# Side-chain substitutions in a nanobody directed at TrpI

The site on the HTH-type transcriptional regulator TrpI from Alphaproteobacteria poses a mixed chemical problem. A helix presents leucine, alanine and tryptophan among polar side chains, while a neighbouring loop offers lysine, glycine and prolines. A binder, here a nanobody (VHH), has to cover nonpolar surface while accommodating the charged and hydrogen-bonding groups around it.

Target sequence: MAVAPPRPKGPPLNALRAFEAAARLGSFSLAALELNVSPGAVAQHVKAIELWAGASLFERHAQGVRLNQIGERVLPDFEAAFDLLADASRKLRLAAAPSEIRIAALPSVAQLWLSPRLPKIRRVIP

Starting nanobody: QVQLQESGGGLVQAGGSLRLSCAASGSIDDDDLMGWYRQAPGKQREFVAISIVGRTDYAGSVKGRFTISRDNAKNTVYLQMNSLEPEDTAVYYCNVEEFFGGYWGQGTQVTVSA

The two are predicted to dock like this:
Amino acid sequence: MAVAPPRPKGPPLNALRAFEAAARLGSFSLAALELNVSPGAVAQHVKAIELWAGASLFERHAQGVRLNQIGERVLPDFEAAFDLLADASRKLRLAAAPSEIRIAALPSVAQLWLSPRLPKIRRVIP
Amino acid sequence: QVQLQESGGGLVQAGGSLRLSCAASGSIDDDDLMGWYRQAPGKQREFVAISIVGRTDYAGSVKGRFTISRDNAKNTVYLQMNSLEPEDTAVYYCNVEEFFGGYWGQGTQVTVSA
């Protein structure tokens, strides 16, 4: 779908994704593996976000990279945003699926067997 | 769909200068990441310079000699290359990354003779 001009643009989405992955995983190498790109590509995208923001988001560290105060402040918002995008994608796939697939995804057998037992299970298993 | 065309490459003697241009077919704005990369024969493509929101960064090997700039009226990104060395010989590629995608040009050859 084409991007509509009225919505405010941000920095490149790939740069935001690289920042979120590197911050969450604590490692440019682990982020590169998750995103299926080179560690150099992650580093470049992180640099782009820092240039865009006008501030560093990571600190130099003897054993890798660590978020600074600004990075720590914003990371939860980016994690939530990418989680919402993933959830929206899942809902789209469910809405597009044939009705029998949606029914098969219901835990109906577990529901029927488990429902009358839930109060007893809750009391025994805290 | 932005298309990028590099120009300005060529043969130059060591110590000389070249200015590369990268013309974009569509509008470029401040939030777009503009970049120059290069690839020497048998080597991987390497970072040269980037610019976003009026801020820049350079590879250490070119810092002080190369300058990235742009002309918004012409939708063009430039790389001014001064004090060229034989080690700068490579195909130079322009890259633009906007919010939803990234684009590369086809490259322009720069050859620096001793």
């Amino acid at each position: 779908m084409a991007v509509a001009p009225p919505r405010p643009k941000g920095p490149p989405l790939n740069a935001l994704r690289a920042f979120e992955a590197a911050a969450r995983l604590g490692s440019f190498s682990l982020a590169a593996l998750e995103l299926n790109v080179s560690p150099g590509a992650v580093a470049q995208h992180v640099k782009a976000i820092e240039l865009w923001a006008g501030a560093s988001l990571f600190e130099r560290h003897a054993q890798g990279v660590r978020l600074n105060q600004i990075g720590e402040r914003v990371l939860p918002d980016f994690e939530a945003a990418f989680d919402l995008l993933a959830d929206a994608s899942r809902k789209l796939r469910l809405a597009a699926a044939p009705s029998e697939i949606r029914i098969a995804a219901l835990p109906s057998v577990a529901q029927l067997w488990l429902s009358p037992r839930l109060p007893k299970i809750r009391r025994v298993i805290p | 769909q932005v298309q990028l065309q590099e120009s300005g490459g060529g043969l130059v003697q060591a110590g000389g200068s070249l200015r590369l241009s990268c013309a974009a077919s569509g509008s470029i704005d401040d939030d777009d990441l503009m970049g120059w990369y290069r690839q020497a024969p048998g080597k991987q493509r390497e970072f040269v310079a980037i610019s976003i929101v009026g801020r820049t960064d350079y590879a250490g090997s070119v810092k002080g000699r190369f300058t990235i700039s742009r002309d918004n009226a012409k939708n063009t990104v430039y790389l001014q290359m001064n004090s060229l060395e034989p080690e700068d010989t490579a195909v130079y590629y322009c890259n633009v990354e906007e919010f939803f995608g990234g684009y590369w040009g086809q490259g322009t050859q720069v050859t620096v003779s001793a």

All structures and binding outcomes described here are computational predictions, not measurements. Residues are numbered sequentially along each chain, without an antibody numbering scheme.

Initially, the binder's CDR1 reaches target Lys9, Gly10, Ala48 and Trp52. CDR2 lies against target Lys47, Leu51, Trp52 and Gly54, CDR3 meets target Gly10, Pro12, Leu13 and His45, and framework Phe47 rests on target Gln44. Each step modifies the reference, meaning the best design so far, and is compared with it.

## Step 1: I28V/V53A/E98T

With I28V/V53A/E98T, predicted affinity rises, and the variant becomes the reference. Binder Ala53 lies against target Trp52 as valine did, position 28 still has no lasting contact, and position 98 still only grazes target Pro12 and Leu13.

The differences appear elsewhere. Binder Asp32 and Asp57 gain salt bridges to target Lys9 and Lys47, respectively, and binder Ile52 reaches target Pro12. Hydrogen bonds are lost between binder Glu97 and target His45, and between the backbones of binder Phe99 and target Leu13. The nanobody may settle differently, but no single substitution can be credited.

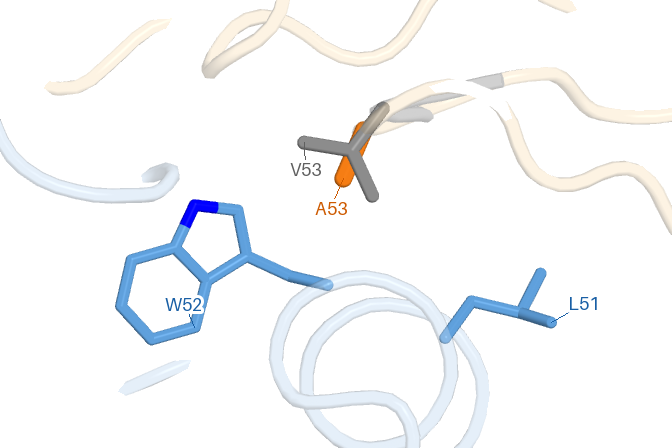
V53A beside target Leu51 and Trp52, with the old side chain in gray, the new one in orange and target residues in blue. Throughout, dashed lines are the polar contacts of just the one model drawn; the discussion ignores those that don't recur across predictions.

## Step 2: D32W

The D32W variant is predicted to bind worse and is set aside. Binder Asp32 forms a salt bridge with target Lys9, whereas tryptophan finds no stable partner. The likely cost is the loss of that charge pair, with no new packing in return.

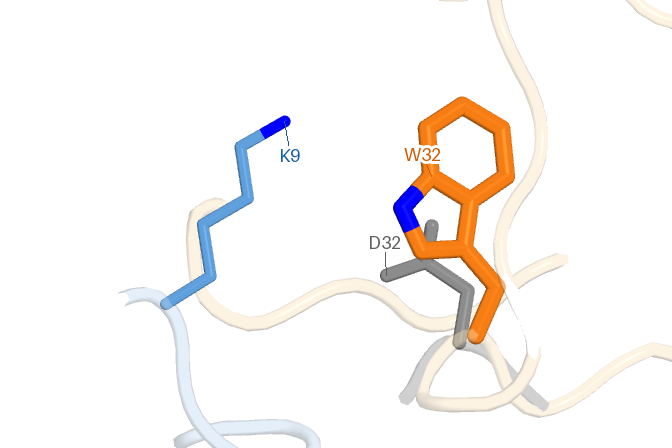
D32W beside target Lys9.

## Step 3: D31F/A53V/R55K

Computed binding goes down sharply with D31F/A53V/R55K, so the reference stands. The variant cannot be placed reliably on the target. In the reference, binder Asp31 touches target Gly10 and hydrogen-bonds to target Trp52, which binder Ala53 also contacts. Binder Arg55 hydrogen-bonds to the backbone of target Leu51 and Trp52.

Phenylalanine lacks aspartate's acceptor oxygens, and lysine lacks arginine's planar array of donors. Either could matter, while A53V merely restores the starting residue.

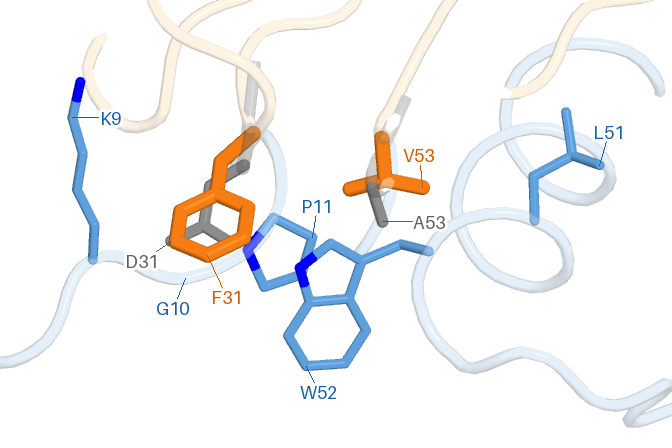
D31F/A53V with target Lys9, Gly10, Pro11, Leu51 and Trp52.

## Step 4: D29E/T98V

D29E/T98V comes out behind in the prediction and is not kept. Binder Glu29 preserves the salt bridge to target Lys9, and Val98 remains as peripheral as threonine. However, binder Asp32 loses its own bridge to that lysine, and binder Asp31 leaves target Gly10. New hydrogen bonds, from binder Glu97 to target Asn14 and between the backbones of binder Phe99 and target Leu13, apparently do not compensate.

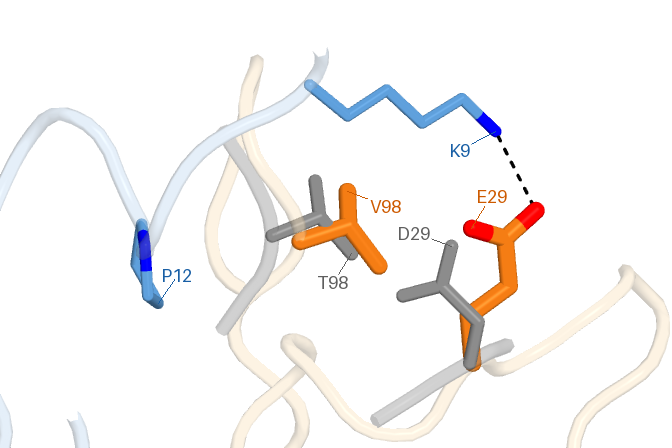
D29E/T98V with target Lys9 and Pro12.

## Step 5: D29E/I52R/R55S

Predicted affinity falls steeply for D29E/I52R/R55S, which is discarded. No dependable binding geometry emerges. In the reference, binder Ile52 sits among target Pro12, Leu51 and Trp52, a nonpolar setting probably ill suited to charged arginine. Serine at binder position 55 is likely too short to reach the target backbone. Neither effect is separated from that of D29E.

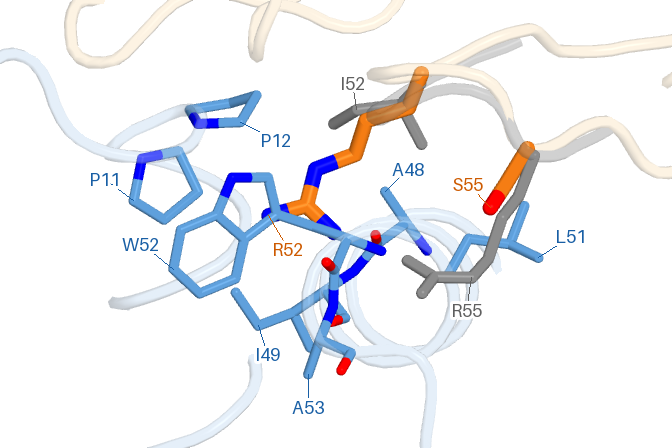
I52R/R55S overlaid on the reference pose, with target Pro12, Ala48, Leu51, Trp52 and their neighbours.

## Step 6: D31I/D57E

For D31I/D57E, predicted binding is greatly reduced, and the reference is retained. The variant's placement is too uncertain to assign contacts. Isoleucine cannot reproduce the side-chain hydrogen bond from binder Asp31 to target Trp52. Glutamate keeps the charge that binder Asp57 presents to target Lys47, making it the milder change chemically, although its extra length may contribute.

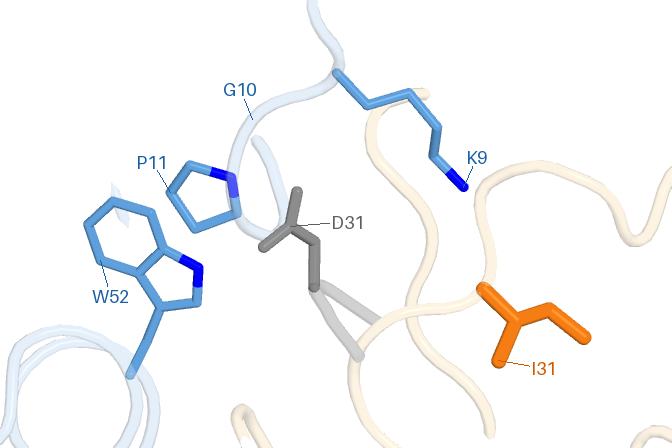
D31I overlaid on the reference pose, with target Lys9, Gly10, Pro11 and Trp52.

## Step 7: D29E/I52F/G102T

The combination D29E/I52F/G102T is predicted to bind far worse and is dropped. It yields no trustworthy complex. Phenylalanine is nonpolar, but its rigid ring may not fit where binder Ile52 meets target Pro12, Leu51 and Trp52. The other substitutions lengthen a partner of target Lys9 and replace a binder glycine that has no steady contact, so the cause remains open.

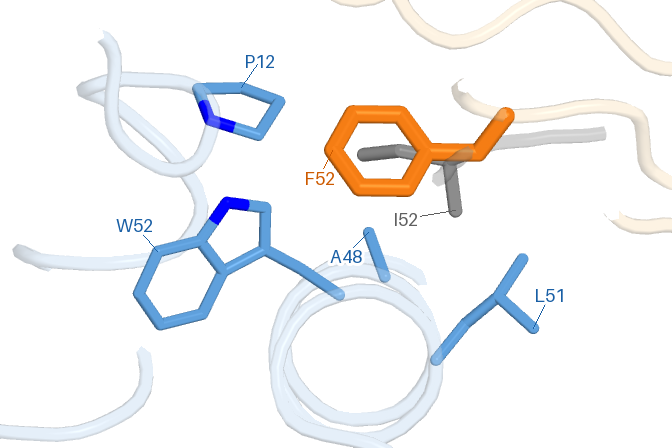
I52F with target Pro12, Ala48, Leu51 and Trp52.

## Step 8: L33F

With L33F, computed binding goes down, and leucine stays. Both side chains rest on target Ala48, so the larger ring gains no new partner, while binder Ile52 loses touch with target Pro12. Crowding by the ring is a plausible explanation.

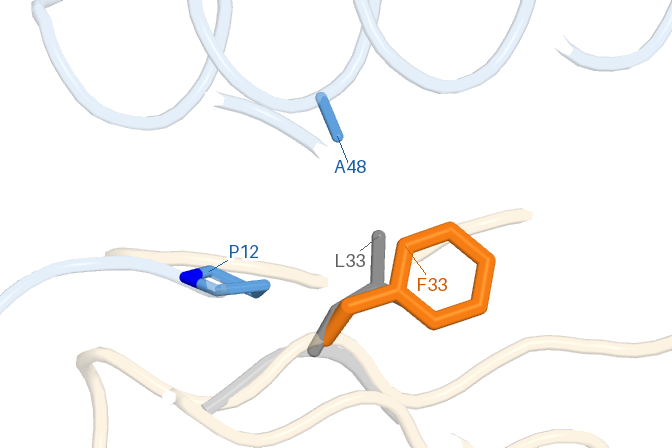
L33F beside target Pro12 and Ala48.

## Step 9: D29T

D29T leaves predicted binding essentially unchanged, and the reference keeps aspartate. Threonine gives up both the packing and the salt bridge between binder Asp29 and target Lys9. This pairing therefore seems dispensable, in contrast to that of binder Asp32 in step 2. Salt bridges to the same lysine need not be equally valuable.

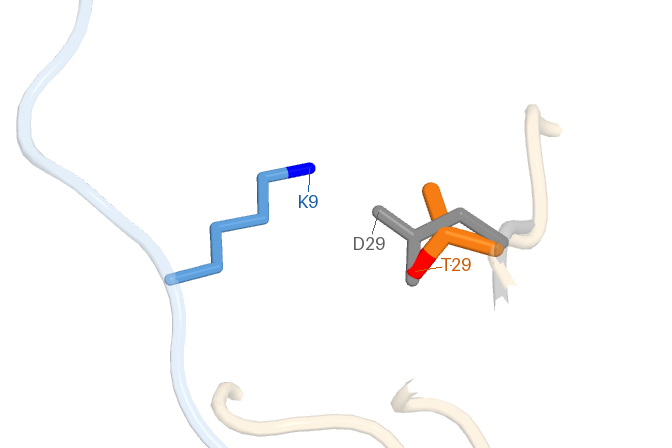
D29T beside target Lys9.

## Step 10: D29Y/L33E

D29Y/L33E comes out far behind in the prediction and is not carried forward. Its orientation on the target is unresolved. Since binder position 29 tolerates losing its charge, suspicion falls on Glu33, which would put a carboxylate where leucine covers the methyl group of target Ala48. A penalty from the bulky tyrosine cannot be excluded.

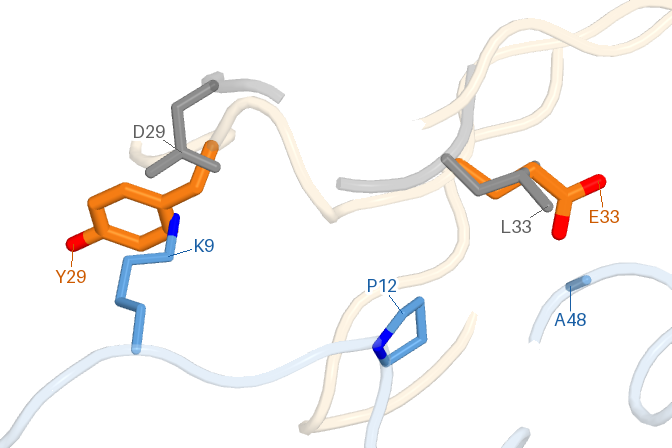
D29Y/L33E overlaid on the reference pose, with target Lys9, Pro12 and Ala48.

## Step 11: T56S/F99W

Predicted binding is improved by T56S/F99W, and both substitutions enter the reference. Binder Trp99 keeps phenylalanine's contacts with target Gly10 and Leu13 and exchanges target Pro11 for Lys9. Binder Phe100 also settles against that lysine, and binder Glu97 against target His45, although the salt bridge from binder Asp57 to target Lys47 opens.

Binder position 56 only brushes target Leu51 before and after. The broader indole lying along the target loop is thus the likelier source of the gain, though it is not tested alone.

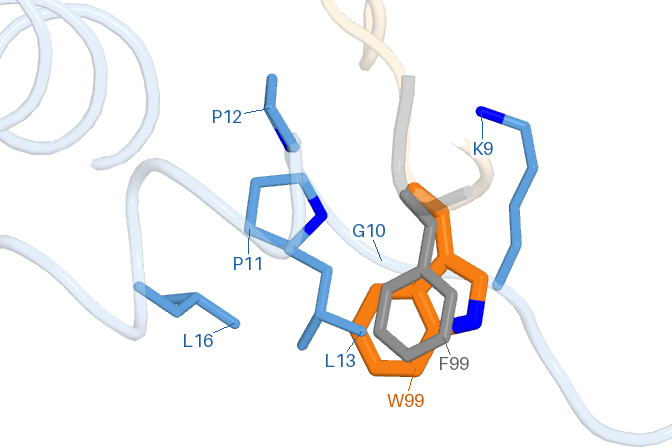
F99W with target Lys9, Gly10, Pro11, Pro12, Leu13 and Leu16.

## Step 12: D31P/S56T

With D31P/S56T, predicted affinity falls a long way, and neither substitution is kept. Binder Pro31 touches target Lys9 but lacks aspartate's contact with target Gly10 and hydrogen bond to target Trp52. Packing is also lost between binder Trp99 and target Lys9, and between binder Glu97 and target His45. Binder Asp57 trades packing against target Lys47 for a salt bridge. Because Thr56 restores a marginal starting residue, proline is the more probable cause.

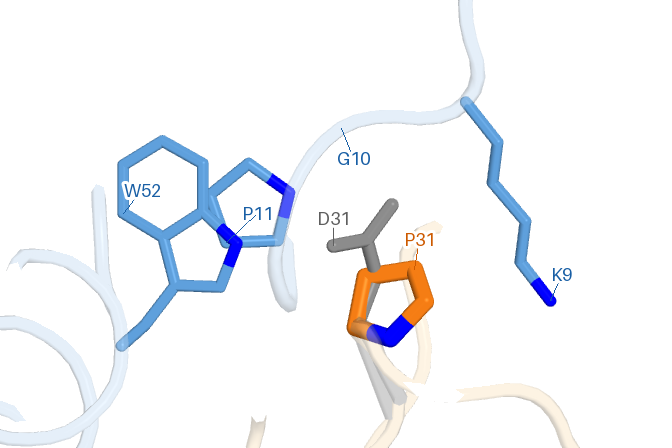
D31P with target Lys9, Gly10, Pro11 and Trp52.

## Step 13: D31E/S56G

The D31E/S56G variant is predicted to bind worse, leaving the reference in place. Binder Glu31 retains the hydrogen bond to target Trp52 but no longer lies against target Gly10, and binder Glu97 gains a hydrogen bond to target Asn14. Keeping an acceptor may explain why the decline is smaller than in the other variants at position 31. Binder Gly56 still skims target Leu51, but its flexibility could also carry a cost.

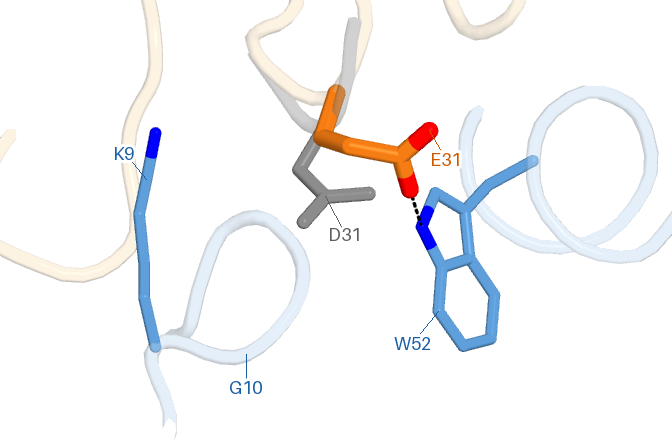
D31E with target Lys9, Gly10 and Trp52.

## Step 14: G102N

Computed binding goes up with G102N, which joins the reference. Neither glycine nor asparagine makes a persistent target contact here. Elsewhere, binder Glu97 recovers its hydrogen bond to target His45, and binder Ile52 loses contact with target Pro12. An indirect effect on CDR3 shape is possible, but the contacts do not establish a mechanism.

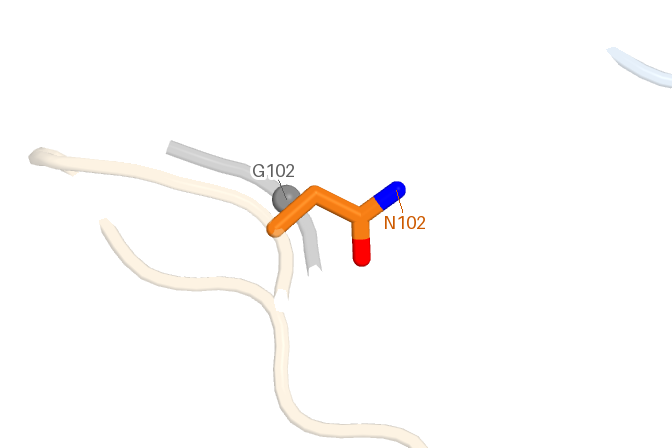
G102N, with no target residue near enough to be drawn.

## Step 15: I52G

I52G sharply reduces predicted binding, so isoleucine is retained. Binder Ile52 covers target Leu51 and Trp52, and without its side chain no reliable complex is obtained. As a lone substitution, this is the clearest evidence that nonpolar packing at this position anchors the modelled interface.

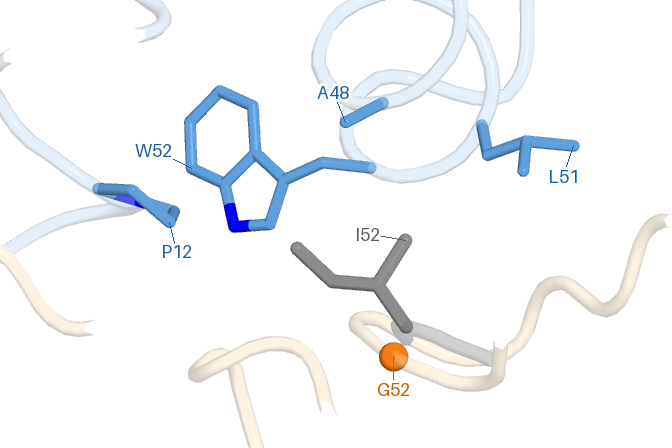
I52G overlaid on the reference pose, with target Pro12, Ala48, Leu51 and Trp52.

## Step 16: L33W/I50M/T98W

In the prediction, L33W/I50M/T98W comes out far behind, and it is set aside. Binder Trp33 extends from target Ala48 to Gln44 and His45, binder Met50 adds target Lys47 and Ala48 to Leu51, and binder Trp98 stays at the margin. Binder Tyr37 and Glu97 gain hydrogen bonds to target Gln44 and Asn14, respectively.

Yet binder Trp99 and Phe100 both leave target Lys9, and binder Glu97 loses its packing against target His45. The added bulk may create contacts on the helix at the expense of CDR3's fit.

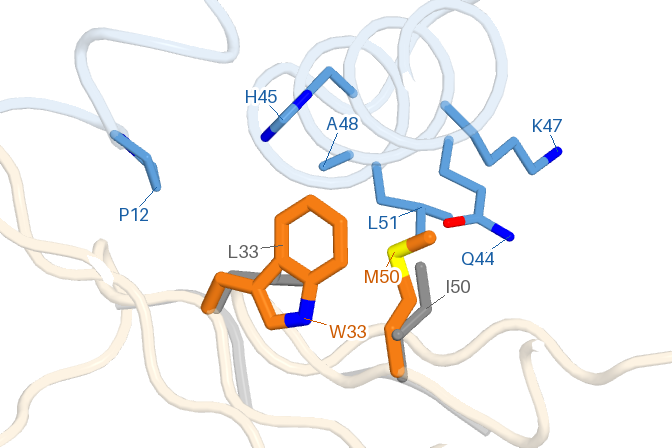
L33W/I50M with target Pro12, Gln44, His45, Lys47, Ala48 and Leu51.

## Step 17: D32Y/I50L/E97D

Predicted affinity falls heavily with D32Y/I50L/E97D, and the reference stands. Binder Tyr32 only grazes target Lys9, forfeiting the salt bridge, and binder Leu50 scarcely reaches target Leu51, which isoleucine covers. Binder Asp97 keeps the contact with target Pro12 and hydrogen-bonds to target Asn14 and His45, but loses packing against the histidine. Contacts of binder Asp31, Ile52 and Arg55 also shift. The missing salt bridge echoes step 2, although all three substitutions may contribute.

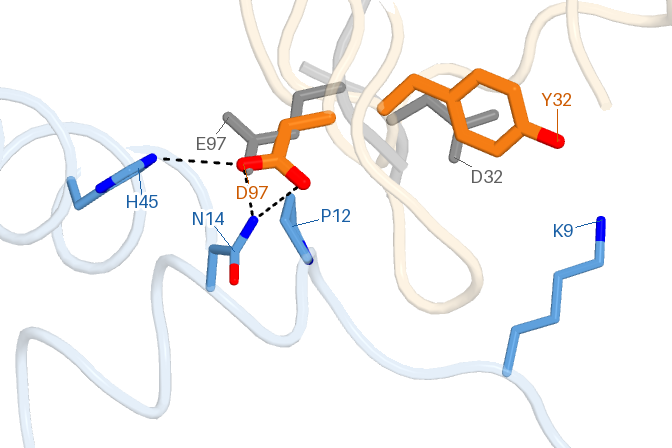
D32Y/E97D with target Lys9, Pro12, Asn14 and His45.

## The resulting design: I28V/V53A/T56S/E98T/F99W/G102N

The best design is the reference established in step 14, which also carries the substitutions of steps 1 and 11. It is predicted to bind far better than the starting nanobody, and its interface is modelled with confidence.

Final nanobody: QVQLQESGGGLVQAGGSLRLSCAASGSVDDDDLMGWYRQAPGKQREFVAISIAGRSDYAGSVKGRFTISRDNAKNTVYLQMNSLEPEDTAVYYCNVETWFGNYWGQGTQVTVSA

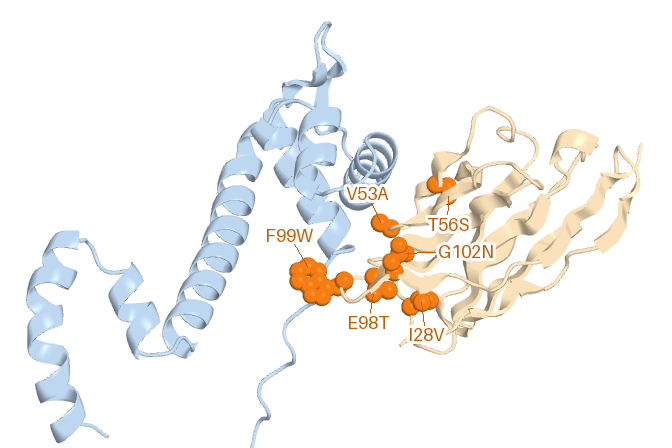
The whole final complex, with the target in pale blue, the binder in pale orange and side chains that differ from the start as orange spheres.

## What the predictions favor at this site

Against the target helix, the predictions favor medium-sized aliphatic side chains: binder Ile52 on target Leu51 and Trp52, binder Leu33 on target Ala48, and probably binder Ile50 on target Leu51. Binder Arg55 adds a hydrogen bond to the target backbone, though it is replaced only alongside other substitutions.

Near the target loop, they favor short acidic side chains, with binder Asp32 pairing with target Lys9 and binder Asp31 spanning target Gly10 and Trp52. The charge at binder position 29 appears optional. In CDR3, the preferred arrangement has Trp99 and Phe100 against the target loop, Glu97 at target His45, and Asn102 outside direct contact.

The predictions disfavor removing the side chain at binder position 52, putting aromatic rings at positions 32 or 33, and, on the evidence of combined substitutions, replacing Asp31 or bringing charge or extra bulk into the nonpolar patch. Additional contacts appear to offer little when they displace the packing already in place.